# Designing an antibody against a Saponaria officinalis protein

The target was an endonuclease/exonuclease/phosphatase domain-containing protein from Saponaria officinalis.

Target sequence: MKVGVWNVRGMNGGIKQHEVVSFFQQNKLDIMGINESRIRRGNFCAVSRRRFSGFQIIHNYSDHPNGRLWAIWRRGDIQVQLLNSGSQWLHLQVVEDACSFLITFVYGLNDCNTPI

Starting antibody Fv, numbered sequentially along each chain: VH: QVQLVQSGAEVKKPGASVKVSCKASGYTFTVNPIHWVRQAPGQGLEWMGTINDLLGTTNYAQKFQGRVSMTRDTSTSTVYMELSSLRYEDTAVYYCAREEQEGYDDPDDDETYYKFYWGQGTLVTVSS VL: QSVLTQPASVSGSPGQSITISCTGTSSDIGASDYISWYQQHPGKAPKLMIYEVSKRPSGVSSRFSGSKSGNTASLTISGLQAEDEADYYCFSDTSSYTSVFGGGTKLTVL

Predicted starting complex, target first:
Amino acid sequence: MKVGVWNVRGMNGGIKQHEVVSFFQQNKLDIMGINESRIRRGNFCAVSRRRFSGFQIIHNYSDHPNGRLWAIWRRGDIQVQLLNSGSQWLHLQVVEDACSFLITFVYGLNDCNTPI
Amino acid sequence: QVQLVQSGAEVKKPGASVKVSCKASGYTFTVNPIHWVRQAPGQGLEWMGTINDLLGTTNYAQKFQGRVSMTRDTSTSTVYMELSSLRYEDTAVYYCAREEQEGYDDPDDDETYYKFYWGQGTLVTVSS
Amino acid sequence: QSVLTQPASVSGSPGQSITISCTGTSSDIGASDYISWYQQHPGKAPKLMIYEVSKRPSGVSSRFSGSKSGNTASLTISGLQAEDEADYYCFSDTSSYTSVFGGGTKLTVL
């Protein structure tokens, strides 16, 4: 099980989206957490269907409207269940073949604004 | 500047297959969908499906399920559409079209923009 | 798979405004924010005029505007000019993971 995390600090542009998908593929990740996507809830369906086609995505839009946390994996490779979520975490159960894992992706508050 | 160049016109017999290519130039790997759309003579535009040029994932219109296959070759920035079991009514101009999303990741400006590029079209004629 | 309903033709005089309607189901139009309009001149590939209901790509005249009410999307062309004479298609990237074009509308400028 290979797990990645990237604080992308926004990925509304196609170049960043490409870099995220390439990172996932080149590192042969099974699941990846994405922090600070900045993709508005209204844009989520278009981005997920068009830009991340073939991926499944769990997110915390019900806890925070700006999509601070996504968890992505390829459709059919693993089974993922959302157990709990909050404005700063996604708590997941991941099943791959006969193995089961618990993964929590966490986003910490940034108390100072870093230029992006 | 992105250009989409499609393969040349083809004449096929009923029951054959055709494979149309669509080569993108002016950029490399993106997660942009490539749409395939056809237009029979004197008819409207008909959506056939999409392929993601980096991921290779596809979505097909139900009408074409089982007859259409979309693939890509990332090394040449080329996508392909293959339509099998051709019929006379498959005579059409076949277009590839790519949408490209531009967006800002500035905390104060997160607007997005879509740019859309069409290939020149490929006439496929099905005749005996 | 359904086709979005457009009038077969519309006409107007230079300088007038015209509106082309595009009607579908709630899943094809009412619930979709991803509605586009394409202009196609004879022998040419289609050109994107409006996306996401009402947004214009760069290089498209502000004479073109889009809107949606209920299950009907509309393209409005103000200050009609001779070069606006073309076929116009609406397109929906539906909420059900499929996409669909309207039947097309021939605009004649008299």
């Amino acid at each position: 099980m290979k797990v990645g995390v990237w604080n992308v600090r926004g990925m509304n542009g196609g170049i960043k989206q490409h870099e995220v998908v390439s990172f996932f593929q080149q590192n042969k990740l099974d699941i990846m957490g994405i922090n600070e996507s900045r993709i508005r809830r209204g844009n989520f369906c278009a981005v997920s269907r068009r830009r991340f086609s073939g991926f499944q995505i769990i997110h915390n839009y019900s806890d925070h409207p700006n999509g601070r946390l996504w968890a992505i994996w390829r459709r059919g490779d693993i089974q993922v269940q959302l157990l709990n979520s909050g404005s700063q975490w996604l708590h997941l159960q991941v099943v791959e073949d006969a193995c089961s894992f618990l993964i929590t992706f966490v986003y910490g508050l940034n108390d100072c604004n870093t230029p992006i | 500047q992105v250009q989409l160049v499609q393969s040349g016109a083809e004449v096929k017999k009923p029951g054959a297959s055709v494979k149309v290519s669509c080569k993108a130039s002016g950029y490399t790997f993106t997660v942009n969908p490539i749409h395939w759309v056809r237009q029979a003579p004197g008819q409207g535009l008909e959506w056939m499906g999409t392929i993601n040029d980096l991921l290779g994932t596809t979505n097909y219109a139900q009408k074409f399920q089982g007859r259409v296959s979309m693939t890509r070759d990332t090394s040449t920035s080329t996508v392909y559409m293959e339509l099998s079991s051709l019929r006379y009514e498959d005579t059409a101009v076949y277009y590839c079209a790519r949408e490209e999303q531009e967006g800002y990741d500035d905390p104060d400006d997160d607007e997005t923009y879509y740019k859309f590029y069409w290939g020149q079209g490929t006439l496929v004629t099905v005749s005996s | 798979q359904s086709v979005l309903t457009q009038p077969a033709s519309v006409s107007g005089s230079p300088g007038q405004s015209i509106t082309i309607s595009c009607t579908g189901t709630s899943s094809d139009i009412g619930a979709s924010d991803y509605i586009s309009w394409y202009q196609q001149h004879p022998g040419k590939a289609p050109k994107l005029m409006i996306y996401e209901v009402s947004k214009r790509p760069s290089g498209v005249s502000s004479r073109f505007s889009g809107s949606k009410s209920g299950n009907t999307a509309s393209l409005t062309i103000s200050g009609l000019q001779a070069e606006d004479e073309a076929d116009y298609y609406c397109f929906s990237d539906t909420s059900s993971y499929t996409s669909v074009f309207g039947g097309g509308t021939k605009l004649t400028v008299l």

Every structure here, and every gain, loss or tie, was a computed estimate rather than a measurement.

## Heavy F29→Q

We began with heavy F29→Q, which ranked lower than the starting design. It put a polar amide in place of an aromatic ring in CDR-H1. Neither antibody could be placed reliably on the target, so contacts offered no explanation.

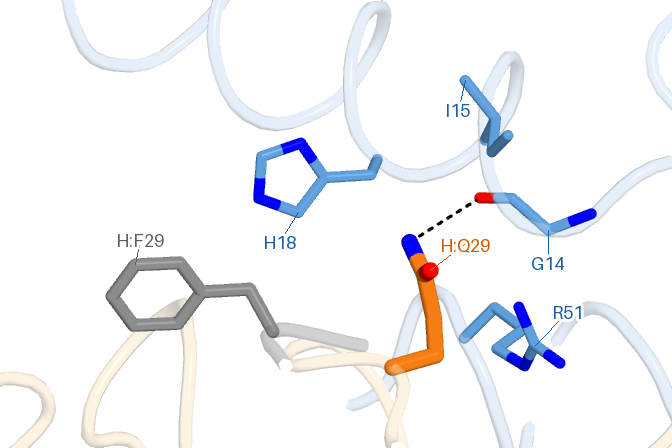
Heavy F29→Q near target G14, I15, H18 and R51, with the old binder laid onto the new pose (old side chain gray, new one orange, target residues blue). Here and below, any dashes link polar atoms that lie close in one sampled model; only those that persist from model to model count as bonds in the text.

## Light D28→N

Light D28→N was predicted to bind more tightly than the start and became the best design so far. The model now settled on a pose, yet N28, in CDR-L1, made no lasting contact with the target. Any benefit from removing the charge was presumably indirect.

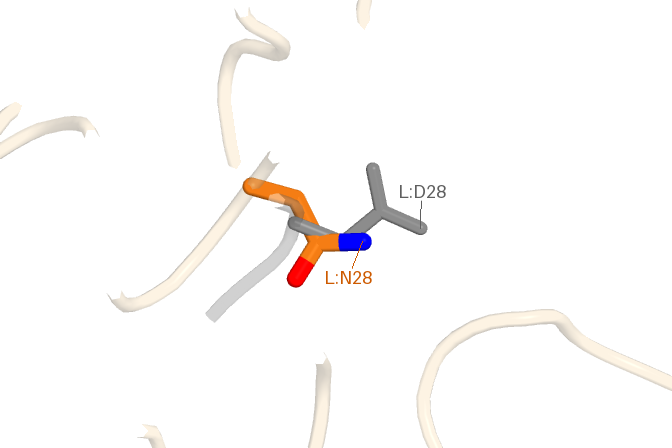
Light D28→N, with no target residue near enough to draw.

## Heavy L55→I/G103→R/Y114→R

Heavy L55→I/G103→R/Y114→R was predicted to destabilize the complex severely, and we set it aside. L55, in CDR-H2, had rested against target V21, F52, S53 and F55. In CDR-H3, G103 had grazed target N12 and G13, and Y114 target A46 and R51. The mutant had no dependable pose. Adding arginines near an arginine-rich surface may have caused repulsion, though no substitution was tested alone.

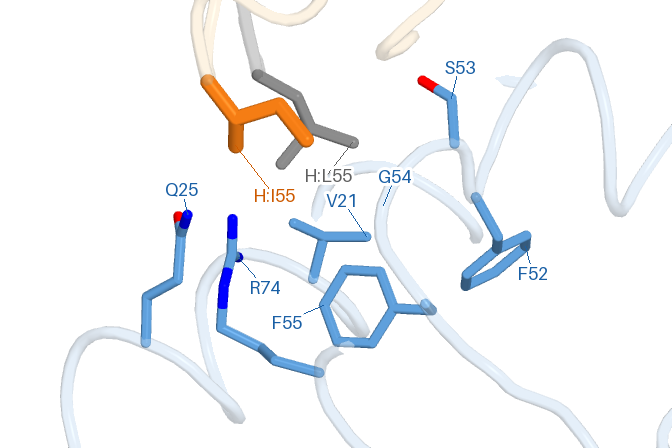
Heavy L55→I, laid onto the earlier pose, among target residues including V21, F52, S53 and F55.

## Heavy V31→A/Y104→R and light Y97→W

The mutant with heavy V31→A/Y104→R and light Y97→W ranked lower than the best design so far. Heavy V31, in CDR-H1, had nestled against target Q17, H18, V21 and R51, whereas the smaller alanine only brushed H18, R50 and R51. Heavy 104 skimmed target N12 either way, and light W97, in CDR-L3, added target R75 to its contact with R49. Hydrogen bonds from heavy H35 to target R50 and from the heavy E99 backbone to target R51 vanished. Thinner packing and lost bonds plausibly outweighed the larger ring.

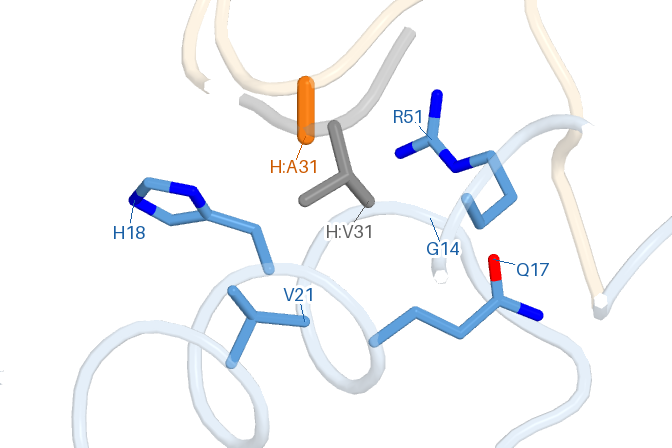
Heavy V31→A beside target G14, Q17, H18, V21 and R51.

## Heavy P33→K/L54→K/G103→N

Much weaker binding was predicted for heavy P33→K/L54→K/G103→N, and the pose became uncertain. P33 had lain against target R50 and R51, and L54 against H18 and V21 on a target helix. Lysines would bring positive charge to both a basic patch and a partly nonpolar one. That was a plausible cost, but inseparable from replacing the flexible G103.

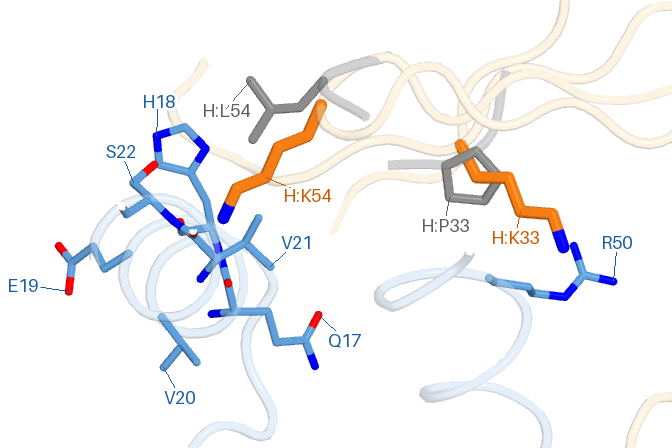
Heavy P33→K/L54→K, laid onto the earlier pose, near target residues including H18, V21 and R50.

## Heavy Q101→T

On its own, heavy Q101→T ranked lower. This CDR-H3 glutamine had leaned on target N12 and hydrogen-bonded to its backbone, while its own backbone bonded to target G14. With threonine, no reliable placement emerged. The shorter side chain probably could not reach an anchor that this particular pose needed.

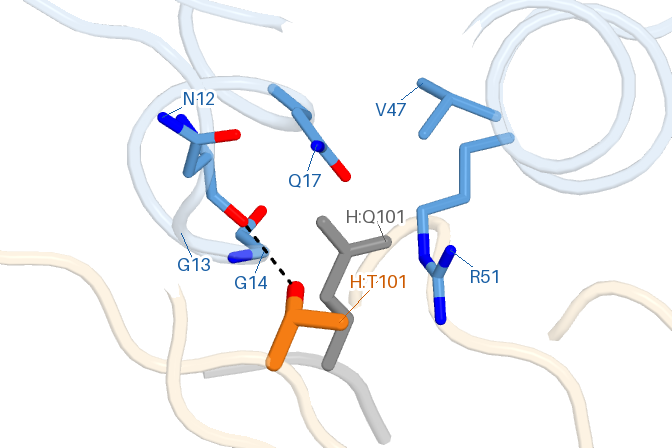
Heavy Q101→T near target residues including N12, G13, G14 and R51.

## Heavy L54→F

Heavy L54→F was predicted to stabilize the complex, and we carried it forward. Phenylalanine met the same target residues as leucine, H18 and V21, and heavy Q101 gained contact with target R51. The broad ring may have covered that helix face more fully.

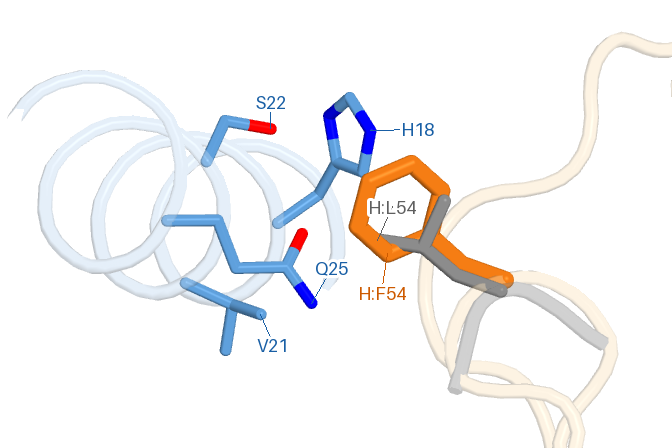
Heavy L54→F against target H18, V21, S22 and Q25.

## Heavy P33→L/L55→P/Q101→T

Next came heavy P33→L/L55→P/Q101→T, which ranked higher and took over as the best design so far. The pose shifted. L33 kept the contact with target R50, while P55 held target V21 but gave up F52 and F55. T101 lay against target R50, abandoning glutamine's bonds to N12, G14 and R51, and heavy T30 and V31 left target H18.

In return, heavy N52 hydrogen-bonded to target S53 and the R51 backbone, and heavy D53 formed a salt bridge with R51. These new anchors may explain why threonine, unfavorable alone, was now tolerated.

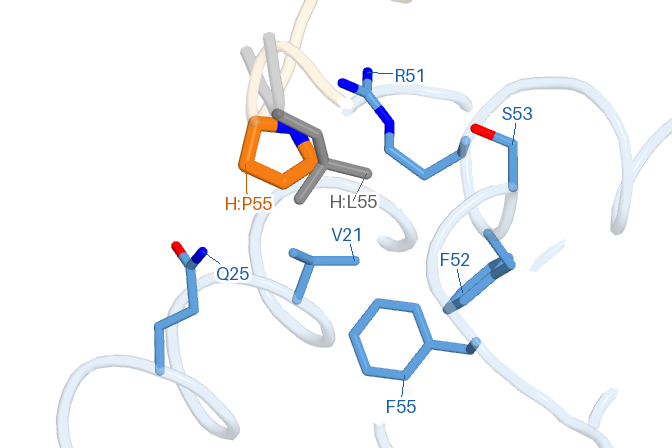
Heavy L55→P among target residues including V21, R51, F52, S53 and F55.

## Light D33→L

Light D33→L left the ranking essentially unchanged and was not kept. This CDR-L1 aspartate had only brushed target G42 and C45, and leucine brushed just G42. Light Y34 gained contacts with target C45 and A46, and light D93 formed a salt bridge with target R49, but light S99 lost its hydrogen bond to that arginine. The exchanges apparently balanced out.

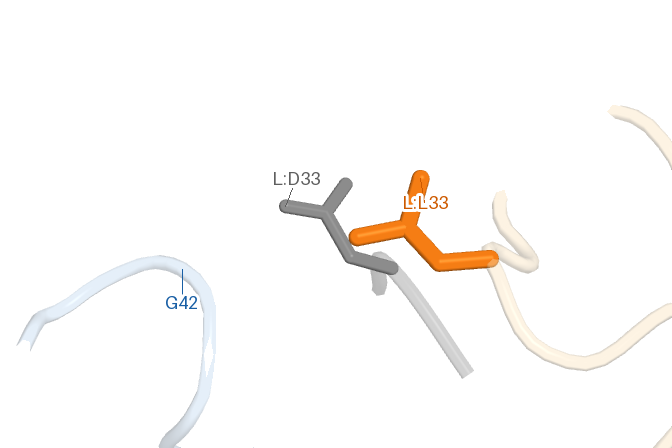
Light D33→L near target G42.

## Heavy P107→D and light Y34→P/I35→V

Heavy P107→D with light Y34→P/I35→V was predicted to bind more tightly, giving a new best design so far. Heavy P107, in CDR-H3, had made no persistent contact, but D107 hydrogen-bonded through its backbone to target R40. Around it, heavy D109 formed a salt bridge with R40, D106 bonded to target N12, and Y104 reached target V47.

Light P34 sat against target A46, where tyrosine had met R49. Light 35 stayed out of contact, and light S99 lost its bond to R49. A better-seated acidic loop seemed the likeliest benefit, although no single substitution could be credited.

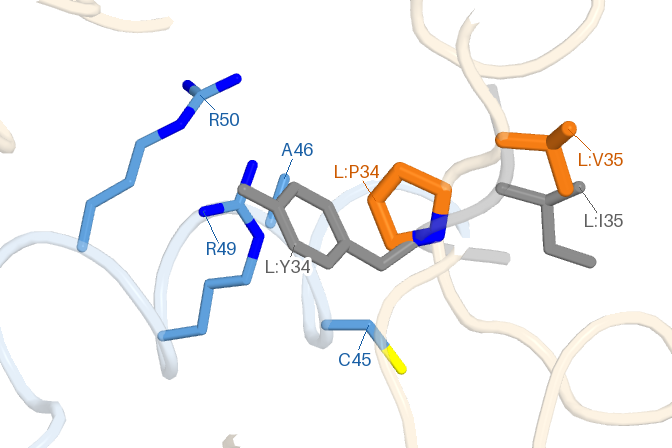
Light Y34→P/I35→V near target C45, A46, R49 and R50.

## Heavy F54→L/P55→L/E102→G

Heavy F54→L/P55→L/E102→G ranked far below the best design so far and yielded no trustworthy pose. F54 had by now spread across target H18, V21, S22 and R51, with P55 beside it on V21. The E102 backbone had bonded to target G14. Glycine could make that bond too, but may have loosened CDR-H3 just as CDR-H2 lost its ring and its proline.

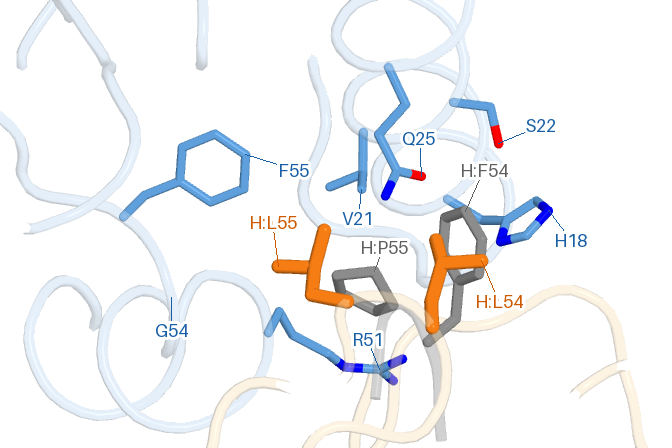
Heavy F54→L/P55→L facing target residues including H18, V21, S22, R51 and F55.

## Heavy P55→A/E111→M and light P34→I

The mutant carrying heavy P55→A/E111→M and light P34→I was predicted to bind more weakly. Heavy A55 touched target F55 instead of V21, and light I34 reached target R49 as well as A46. Heavy E111, in CDR-H3, had formed a salt bridge with target R50, which the uncharged methionine merely grazed. The pose moved, and heavy N52 lost its bonds to target S53 and the R50 backbone. Those polar losses probably outweighed the added packing.

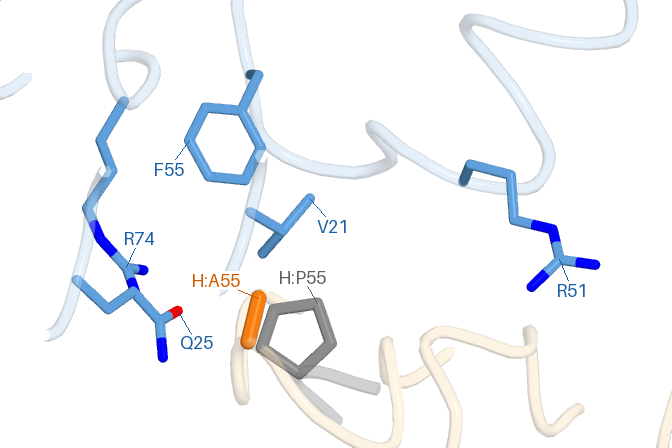
Heavy P55→A near target residues including V21, R51 and F55.

## Heavy P55→L

Restoring leucine alone, heavy P55→L, was predicted to destabilize the complex. Leucine touched target F55 as well as V21, and heavy V31 and T57 gained hydrogen bonds. However, heavy N52 lost its bonds to the backbone of target R50 and R51. Since alanine had also accompanied lost N52 bonds, proline's rigidity may have been holding CDR-H2 in register.

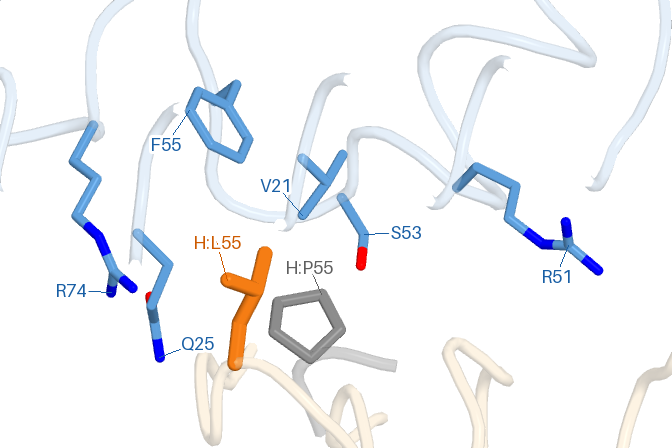
Heavy P55→L near target residues including V21, R51, S53 and F55.

## Heavy L33→F

Heavy L33→F ranked lower than the best design so far. Leucine by this stage only skimmed target R49, while phenylalanine pressed against R50, and heavy G103 and D105 gained bonds to the target backbone. But heavy E99 lost its salt bridge with target R49, heavy F54 left R51, and heavy V31 left G14. The ring may have displaced more valuable neighbors.

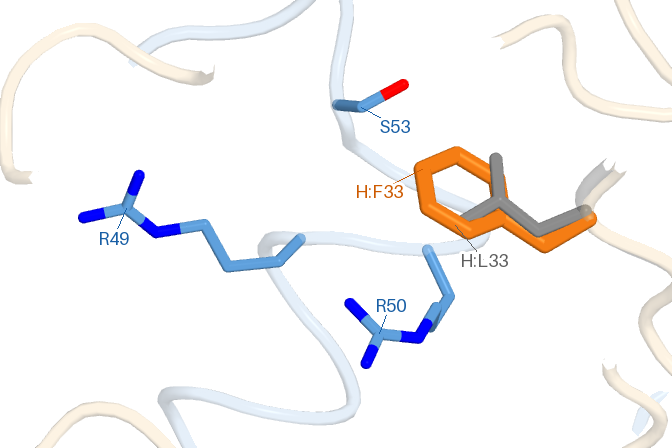
Heavy L33→F beside target R49, R50 and S53.

## What this target wants from a binder

The best design overall carried heavy P33→L/L54→F/L55→P/Q101→T/P107→D and light D28→N/Y34→P/I35→V. It ranked far higher than the start, with a confidently modelled interface.

Final sequence: VH: QVQLVQSGAEVKKPGASVKVSCKASGYTFTVNLIHWVRQAPGQGLEWMGTINDFPGTTNYAQKFQGRVSMTRDTSTSTVYMELSSLRYEDTAVYYCAREETEGYDDDDDDETYYKFYWGQGTLVTVSS VL: QSVLTQPASVSGSPGQSITISCTGTSSNIGASDPVSWYQQHPGKAPKLMIYEVSKRPSGVSSRFSGSKSGNTASLTISGLQAEDEADYYCFSDTSSYTSVFGGGTKLTVL

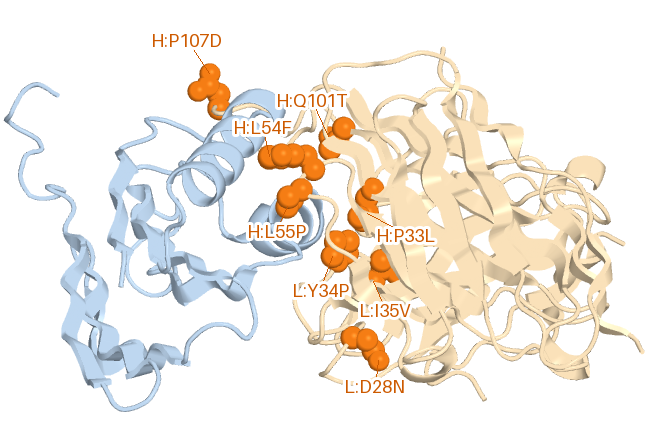
The whole final complex, with the target pale blue, the binder pale orange and side chains that differ from the start as orange spheres.

The predictions favored acidic side chains facing the target's arginines. Heavy E99 and light D93 paired with R49, heavy E99, heavy E111 and light E52 with R50, heavy D53 with R51, and heavy D109 with R40. Most of these were seen in the model rather than tested by substitution.

They also favored an aromatic ring at heavy 54 over target H18 and V21, proline at heavy 55, and a hydrogen-bonding asparagine at heavy 52 along target R50 to S53. Heavy V31 and Y104 and light Y97 supplied further packing, while CDR-H3 backbone bonds held target N12 and G14. Threonine suited heavy 101 only in the company of other substitutions.

The predictions argued against an aromatic ring at heavy 33 and, less directly, against new lysines or arginines near this basic surface. Extra packing was generally disfavored when it cost the salt bridges and hydrogen bonds around target R49 to R51.